Q: The target is a YdhG-like domain-containing protein from Bacteroidota, possibly just one domain of it. Its site mixes aromatic rings on strands with loops rich in glycine and lysine. How does a small helical binder cover the greasy parts while accommodating exposed backbone and charge?

Target sequence: MAELKTKPENVDIKAFIDALPDEQRDDCNYLLKTMQKITGEKPEFWTGGMIGFGRYTYQGKTCSGEWFPLGFSPRKNYLSIYLLGYIDESDPLLTNLGKFKAGKGCLNIKRLSDIDKPVLEQIIKNNNKK

Starting 63-residue binder: SDREEVLKYSISEIQAMEDIDLLKSLRRKIDRVLDEPGLDRGEINMWTALRGIVIDRIDKLEQ

Here is the predicted structure of the unmutated complex.
Amino acid sequence: MAELKTKPENVDIKAFIDALPDEQRDDCNYLLKTMQKITGEKPEFWTGGMIGFGRYTYQGKTCSGEWFPLGFSPRKNYLSIYLLGYIDESDPLLTNLGKFKAGKGCLNIKRLSDIDKPVLEQIIKNNNKK
Amino acid sequence: SDREEVLKYSISEIQAMEDIDLLKSLRRKIDRVLDEPGLDRGEINMWTALRGIVIDRIDKLEQ
């Protein structure tokens, strides 16, 4: 089995966020505070530019490892919010969330101003119960 | 398999890759993996994150 490892790294998260463009910096600071508050987990930087909250181990058909049940990453043109498992697009909270695109296990958002923050926080709280 | 062909590359190698056609091929392979039935929650999360890393690299190159 070829090795693909995303793992926690010793990266200064504040420095990483401070280096982002202004709009992403503000949005990422909000996500950092909000996700930490809701989960009670210390943020960790993961290989590939992702900030995760918590850890779990998984054992799948082709690979096993550690991952995070909640996180986000600033990408070139959008922010990804990573949730546990598949996104359930039938969830009424998603109808009220605002402008986003769903991936298999993430919500992709241009800016947080495009979404209803209280709705996002409830989505995160519900994810925390999985 | 699509899984094996993607997993030839480390995350660092993907983030340094300059071949956009190869990156787009990797994205298609990841999409096929994610469409497979019976993936564990962690597999879904890992492959989704990897897809994001590939797309981010494509976007940076196409800028």

A: It starts mainly with its fourth helix, which lies across target Y58, W67 and Y82 and reaches target K76. All structures and outcomes here are computed, and none is measured. Each mutant is compared with the working design, the best binder so far, and every swap is in the binder.

Q: What does R41M do?

A: Predicted binding is reduced. On the fourth helix, methionine touches target L84 and G85 just as arginine does, while binder I55 loses target Y78. The contacts offer no clear explanation, and the starting binder remains the working design.

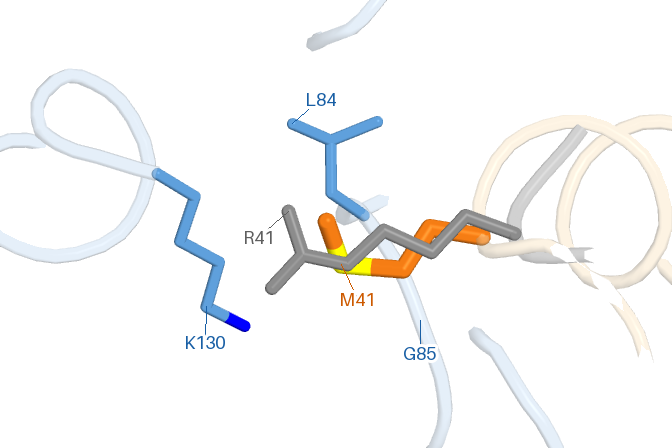
R41M beside target L84 and G85, with the old side chain gray, the new one orange and target residues blue. Throughout, dashed lines are the polar contacts of just the one model drawn; some don't hold up in repeat predictions, and the text doesn't count them.

Q: How about L50A+K60E, further along that helix?

A: Computed binding goes down, so neither stays. Alanine gains a contact with target L4, but glutamate gives up the lysine's contact with target K76. Binder D56 and D59 also lose their hold on K76, which may outweigh a new salt bridge between D56 and target R75.

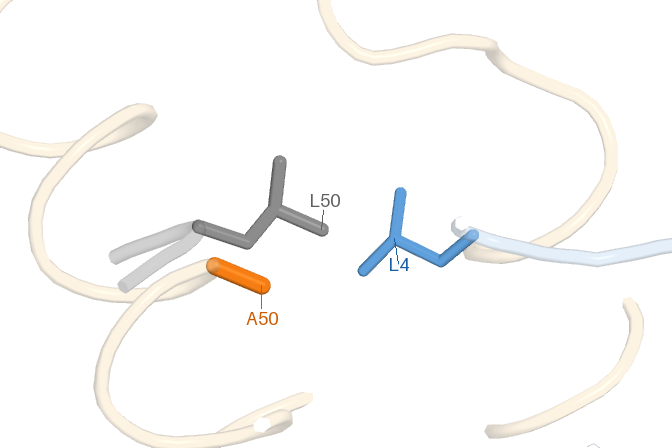
L50A with target L4.

Q: And T48V?

A: It is expected to hurt, and threonine stays. Valine has nearly the same shape and still meets target Y82, G105 and C106, but the hydrogen bond to the backbone of G105 disappears. Removing a hydroxyl beside exposed backbone is a plausible cause.

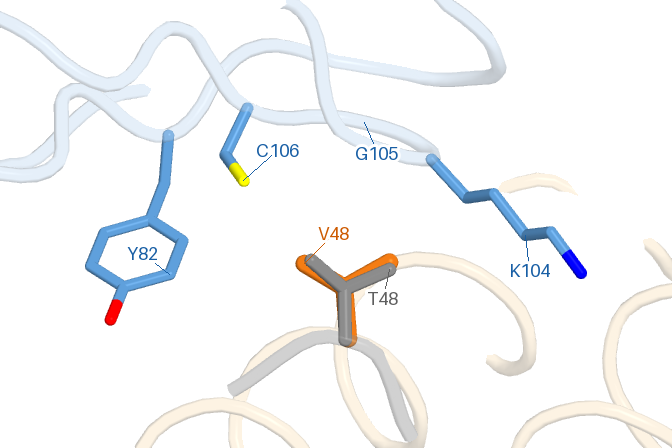
T48V among target Y82, K104, G105 and C106.

Q: What happens with G42A+N45I+M46F?

A: Predicted binding is improved, and this becomes the working design. The binder settles into a different position. Its A42 rests against target Y58, which glycine only grazes. I45 trades asparagine's hydrogen bonds for nonpolar contact with target Y56, Y58, W67 and L84. F46 keeps methionine's partners, target L4 and C63, and adds A2 and Y58. Better burial of the aromatic patch probably helps, though no single swap can take the credit.

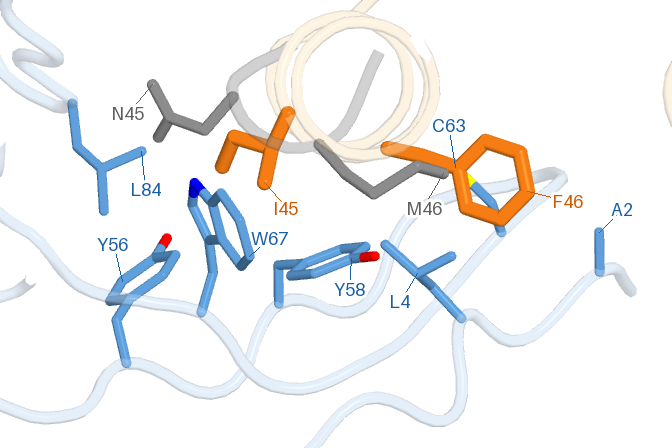
N45I and M46F against target L4, Y56, Y58, C63 and W67.

Q: What about R41M+I53V on that design?

A: Computed binding goes up, and both swaps are carried forward. Position 41 exchanges arginine's backbone hydrogen bond to target L84 for methionine's contact with G85 and Y86, and binder I44 also reaches Y86. The smaller V53 still touches target T47. Since R41M alone is unfavorable in the starting binder, the gain may depend on the new surroundings or on the valine.

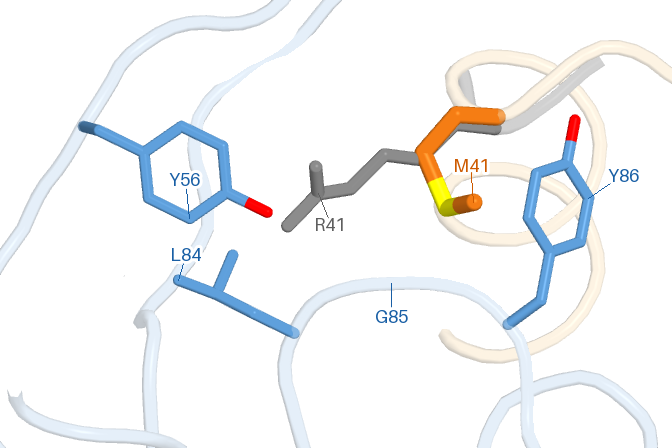
R41M near target L84, G85 and Y86.

Q: How does E36D+A42Y fare?

A: Predicted binding is sharply reduced, and the pair is dropped. The loop residue at 36 has little target contact either way. Tyrosine 42 spreads over target Y56, Y58 and L84, but the binder moves and its E43 loses a hydrogen bond to target T62. The ring may be too large for alanine's place.

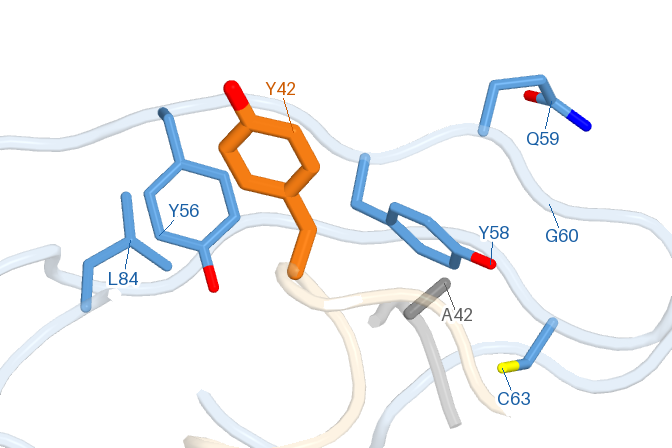
A42Y with target Y56, Y58 and L84.

Q: What follows from D35Q+M41W+V53Q?

A: The combination is expected to hurt and is not kept. Tryptophan adds hydrogen bonds to target Y56 and Y86, while the glutamines change little at target K104 and T47. Meanwhile binder E43 lets go of target T62 and C63, and binder F46 of target Y58. The local gains may come at the expense of the neighboring fit.

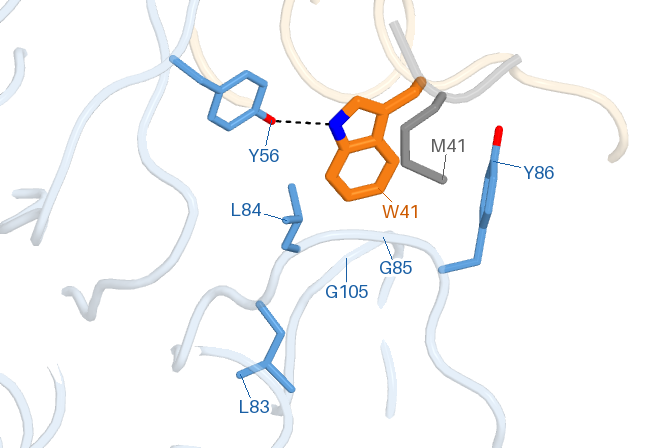
M41W among target Y56, L84, G85, Y86 and G105.

Q: And A42M+E62G?

A: Computed binding goes down steeply, leaving the working design as it is. Methionine extends beyond target Y58 to G60, and binder E43 again loses target T62 and C63. At the helix's far end, glycine removes a salt bridge to target K76. Crowding, lost charge pairing or both could be responsible.

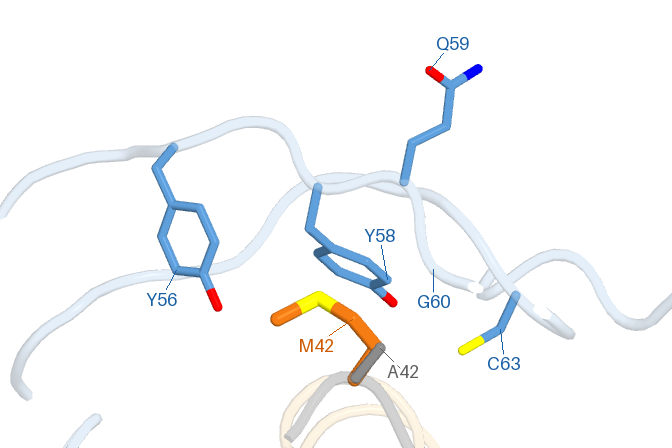
A42M beside target Y58 and G60.

Q: What does I45M+A49F give?

A: A large fall in computed binding, so both are discarded. Methionine 45 gains target L84 but loses Y58. Alanine 49 touches only target W67, whereas phenylalanine also reaches L4, T6, T47 and M50. Binder I11, I44 and F46 each lose a contact, suggesting that the added bulk disturbs the fit.

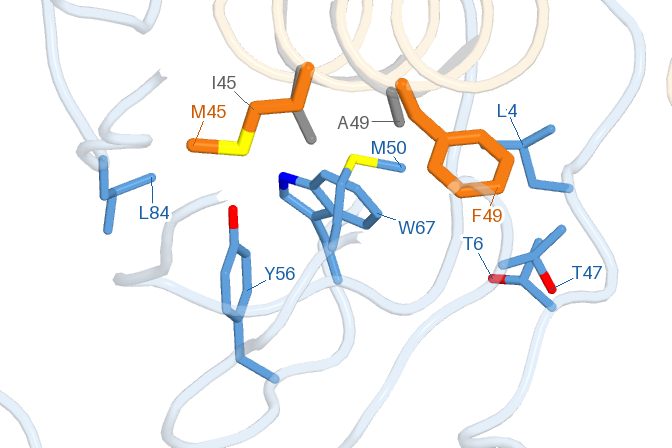
A49F and I45M with target L4, T47, M50, Y56 and W67.

Q: What if the pair is I45M+D59T?

A: Predicted binding is reduced, and this pair is dropped too. Methionine retains isoleucine's three aromatic partners and adds target L84. Threonine, however, loses aspartate's contact and backbone hydrogen bond with target K76, and binder G52 loses its bond to target R75. Weaker polar anchoring could explain it, though methionine may contribute.

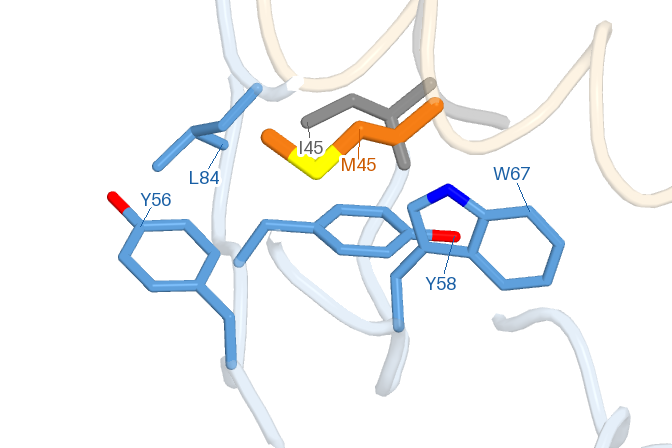
I45M against target Y56, Y58, W67 and L84.

Q: How about M41P+I55K?

A: This is expected to hurt badly and is set aside. Proline touches target L84 and G85 but not Y86. Lysine abandons isoleucine's contact with target R75, possibly because two positive side chains repel. The binder also changes position, and its E43 loses target T62 and C63.

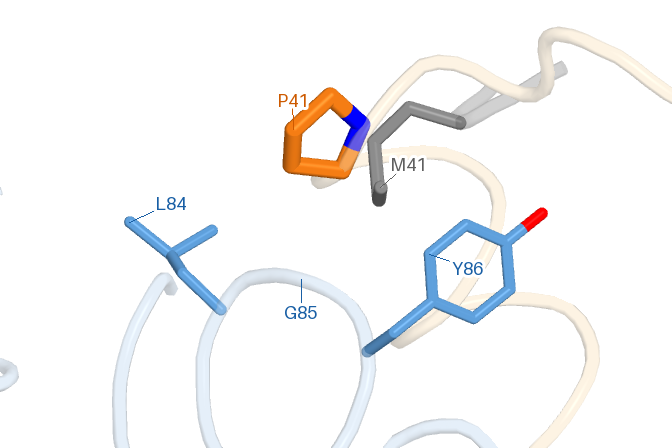
M41P near target L84, G85 and Y86.

Q: What does A49Y do by itself?

A: Computed binding goes down by a wide margin, so alanine stays. Tyrosine adds target T6 and T47 to the existing W67 contact, but binder E43 loses target T62 and C63, and binder F46 loses target A2. With the phenylalanine mutant, this suggests too little room for a ring here.

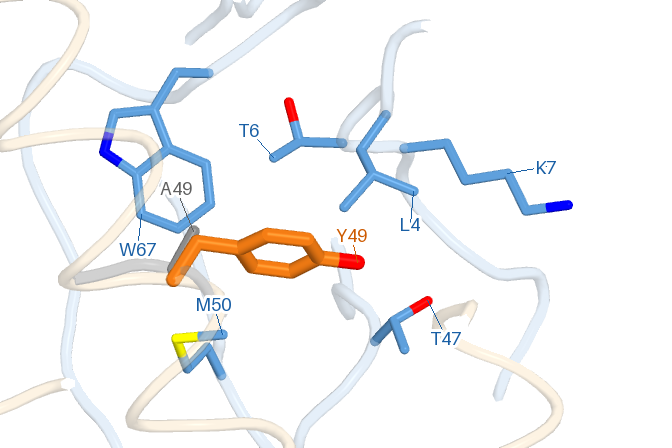
A49Y with target T6, T47 and W67.

Q: And Q15L+M41L?

A: Predicted binding is essentially unchanged, and the working design stands. Position 15, on the second helix, only skims target T47 with either side chain. Leucine 41 keeps methionine's contacts with target G85 and Y86, and adds a backbone hydrogen bond to Y86 with no evident benefit.

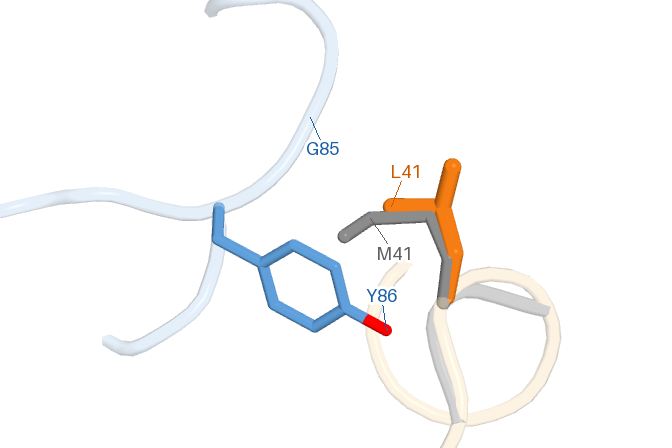
M41L beside target G85 and Y86.

Q: What comes of M41K+I44D+E62D?

A: Computed binding goes down, and none is retained. Aspartate 62 preserves the salt bridge to target K76. However, lysine 41 leaves target G85 and Y86, and aspartate 44 loses isoleucine's contacts with Y86 and K104. Replacing nonpolar cover on target Y86 with charges is a likely cost.

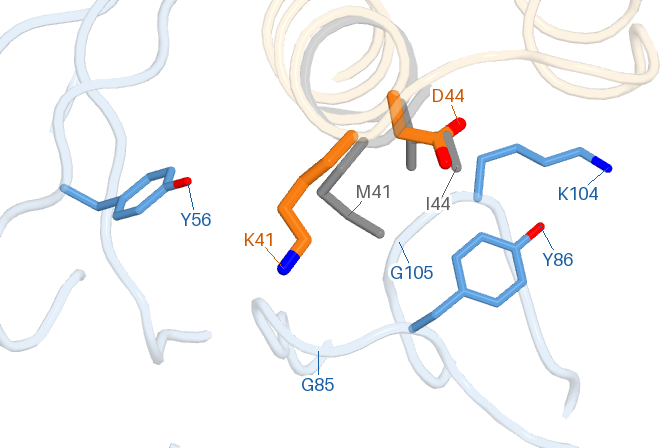
M41K and I44D near target Y56, G85, Y86 and K104.

Q: How does D35Y+M41Y turn out?

A: Predicted binding is greatly reduced, so the pair is dropped. Tyrosine 35, on the third helix, leans on target K104, and tyrosine 41 hydrogen-bonds to the backbone of target G85 and Y86. Yet the binder is displaced, its I44 losing target Y86 and its I45 losing target Y56. The new bonds apparently cannot compensate.

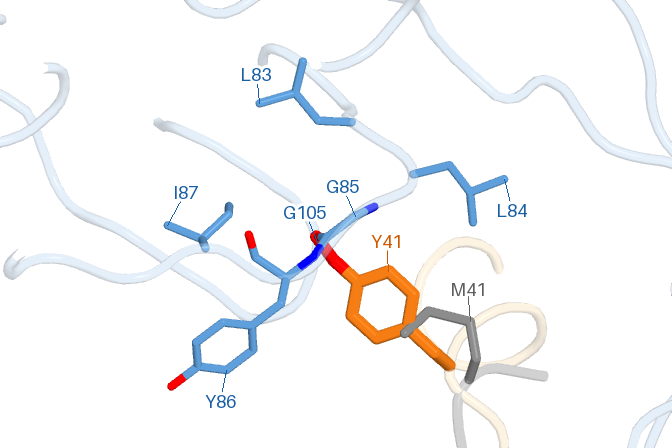
M41Y with target L84, G85 and Y86.

Q: What about D56Y?

A: It is expected to help, and it joins the working design. On the fourth helix, aspartate touches only target G48, whereas tyrosine covers G48, G49 and F16 with no contacts lost elsewhere. Glycines have no side chains, so they probably leave a flat surface where a ring can lie and reach the phenylalanine.

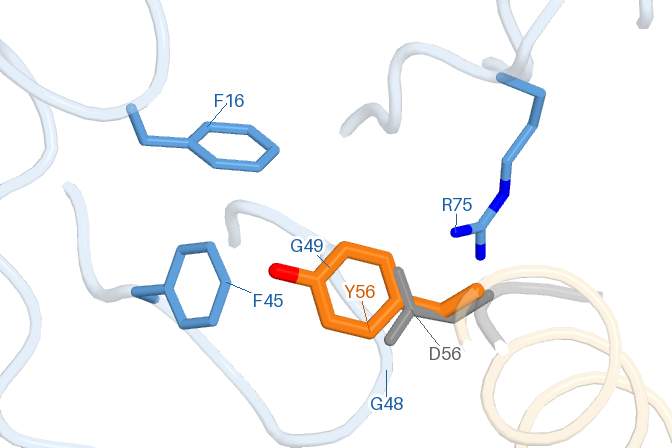
D56Y with target F16, G48 and G49.

Q: And E13A+T48P?

A: Predicted binding is reduced, and neither is kept. Position 13 makes no lasting target contact before or after. Proline 48 touches target K104 but gives up threonine's contacts with Y82 and G105. Like valine it lacks the hydroxyl, and it may also strain the helix.

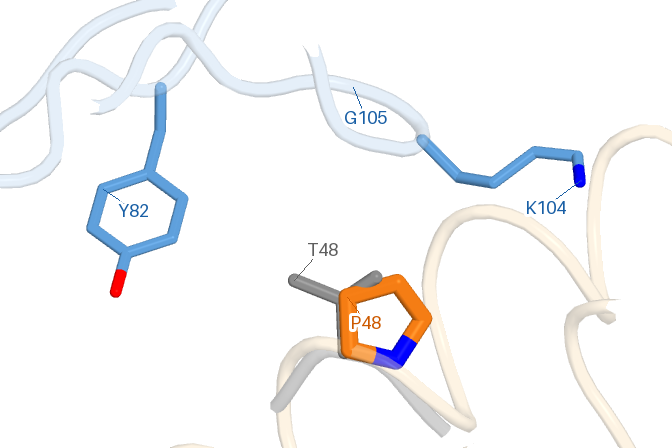
T48P near target Y82, K104 and G105.

Q: What does L34E+M41P do?

A: Computed binding holds about level, so the working design stays. Position 34, on the third helix, keeps its hydrogen bond to target K104, which uses the binder's backbone. Proline 41 loses target G85 and Y86 without an apparent net cost. Near the start of a helix proline is often tolerated, which hints that I55K matters in the earlier proline 41 mutant, though the backgrounds differ.

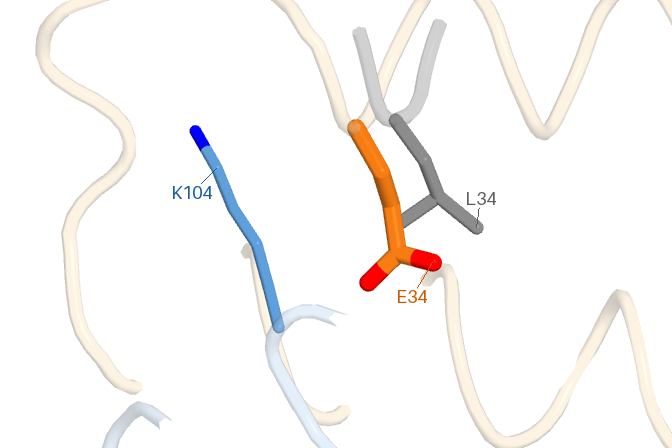
L34E beside target K104.

Q: Which design is best overall?

A: The one carrying R41M+G42A+N45I+M46F+I53V+D56Y. Its predicted binding is greatly improved over the start, and its interface is modelled with confidence.

Final binder: SDREEVLKYSISEIQAMEDIDLLKSLRRKIDRVLDEPGLDMAEIIFWTALRGVVIYRIDKLEQ

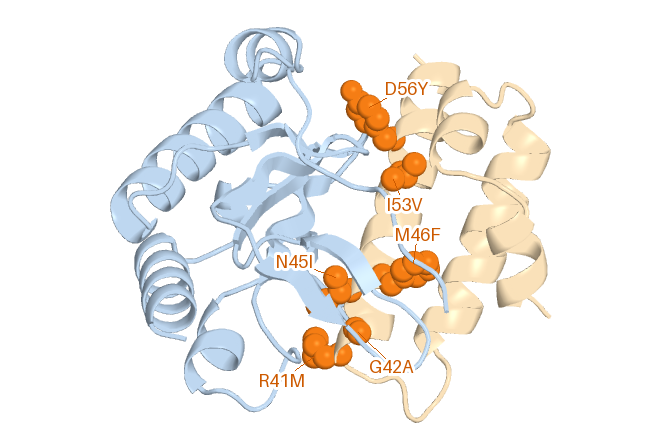
The final complex, with the target pale blue, the binder pale orange and side chains that differ from the start as orange spheres.

Q: So what does this target want from a binder?

A: The predictions favor one helix with nonpolar side chains sized to their places. Binder I45 and F46 cover the patch around target Y56, Y58, W67 and L4, while binder I44 meets target Y86. Small alanines suit positions 42 and 49, and an aromatic ring suits position 56, over target F16, G48 and G49.

Around that core, they favor threonine at 48 beside target Y82 and G105, glutamate at 43 bonding to target T62, isoleucine at 55 against target R75, and acidic residues at 59 and 62 by target K76. Much of this rests on combined swaps. Position 41 appears more permissive, although mutants with large rings there fare poorly.

The predictions argue against bulk at 42 or 49, losing the hydroxyl at 48, and probably aspartate at 44 or lysine at 55. An added contact seems most useful when the rest of the interface stays in place.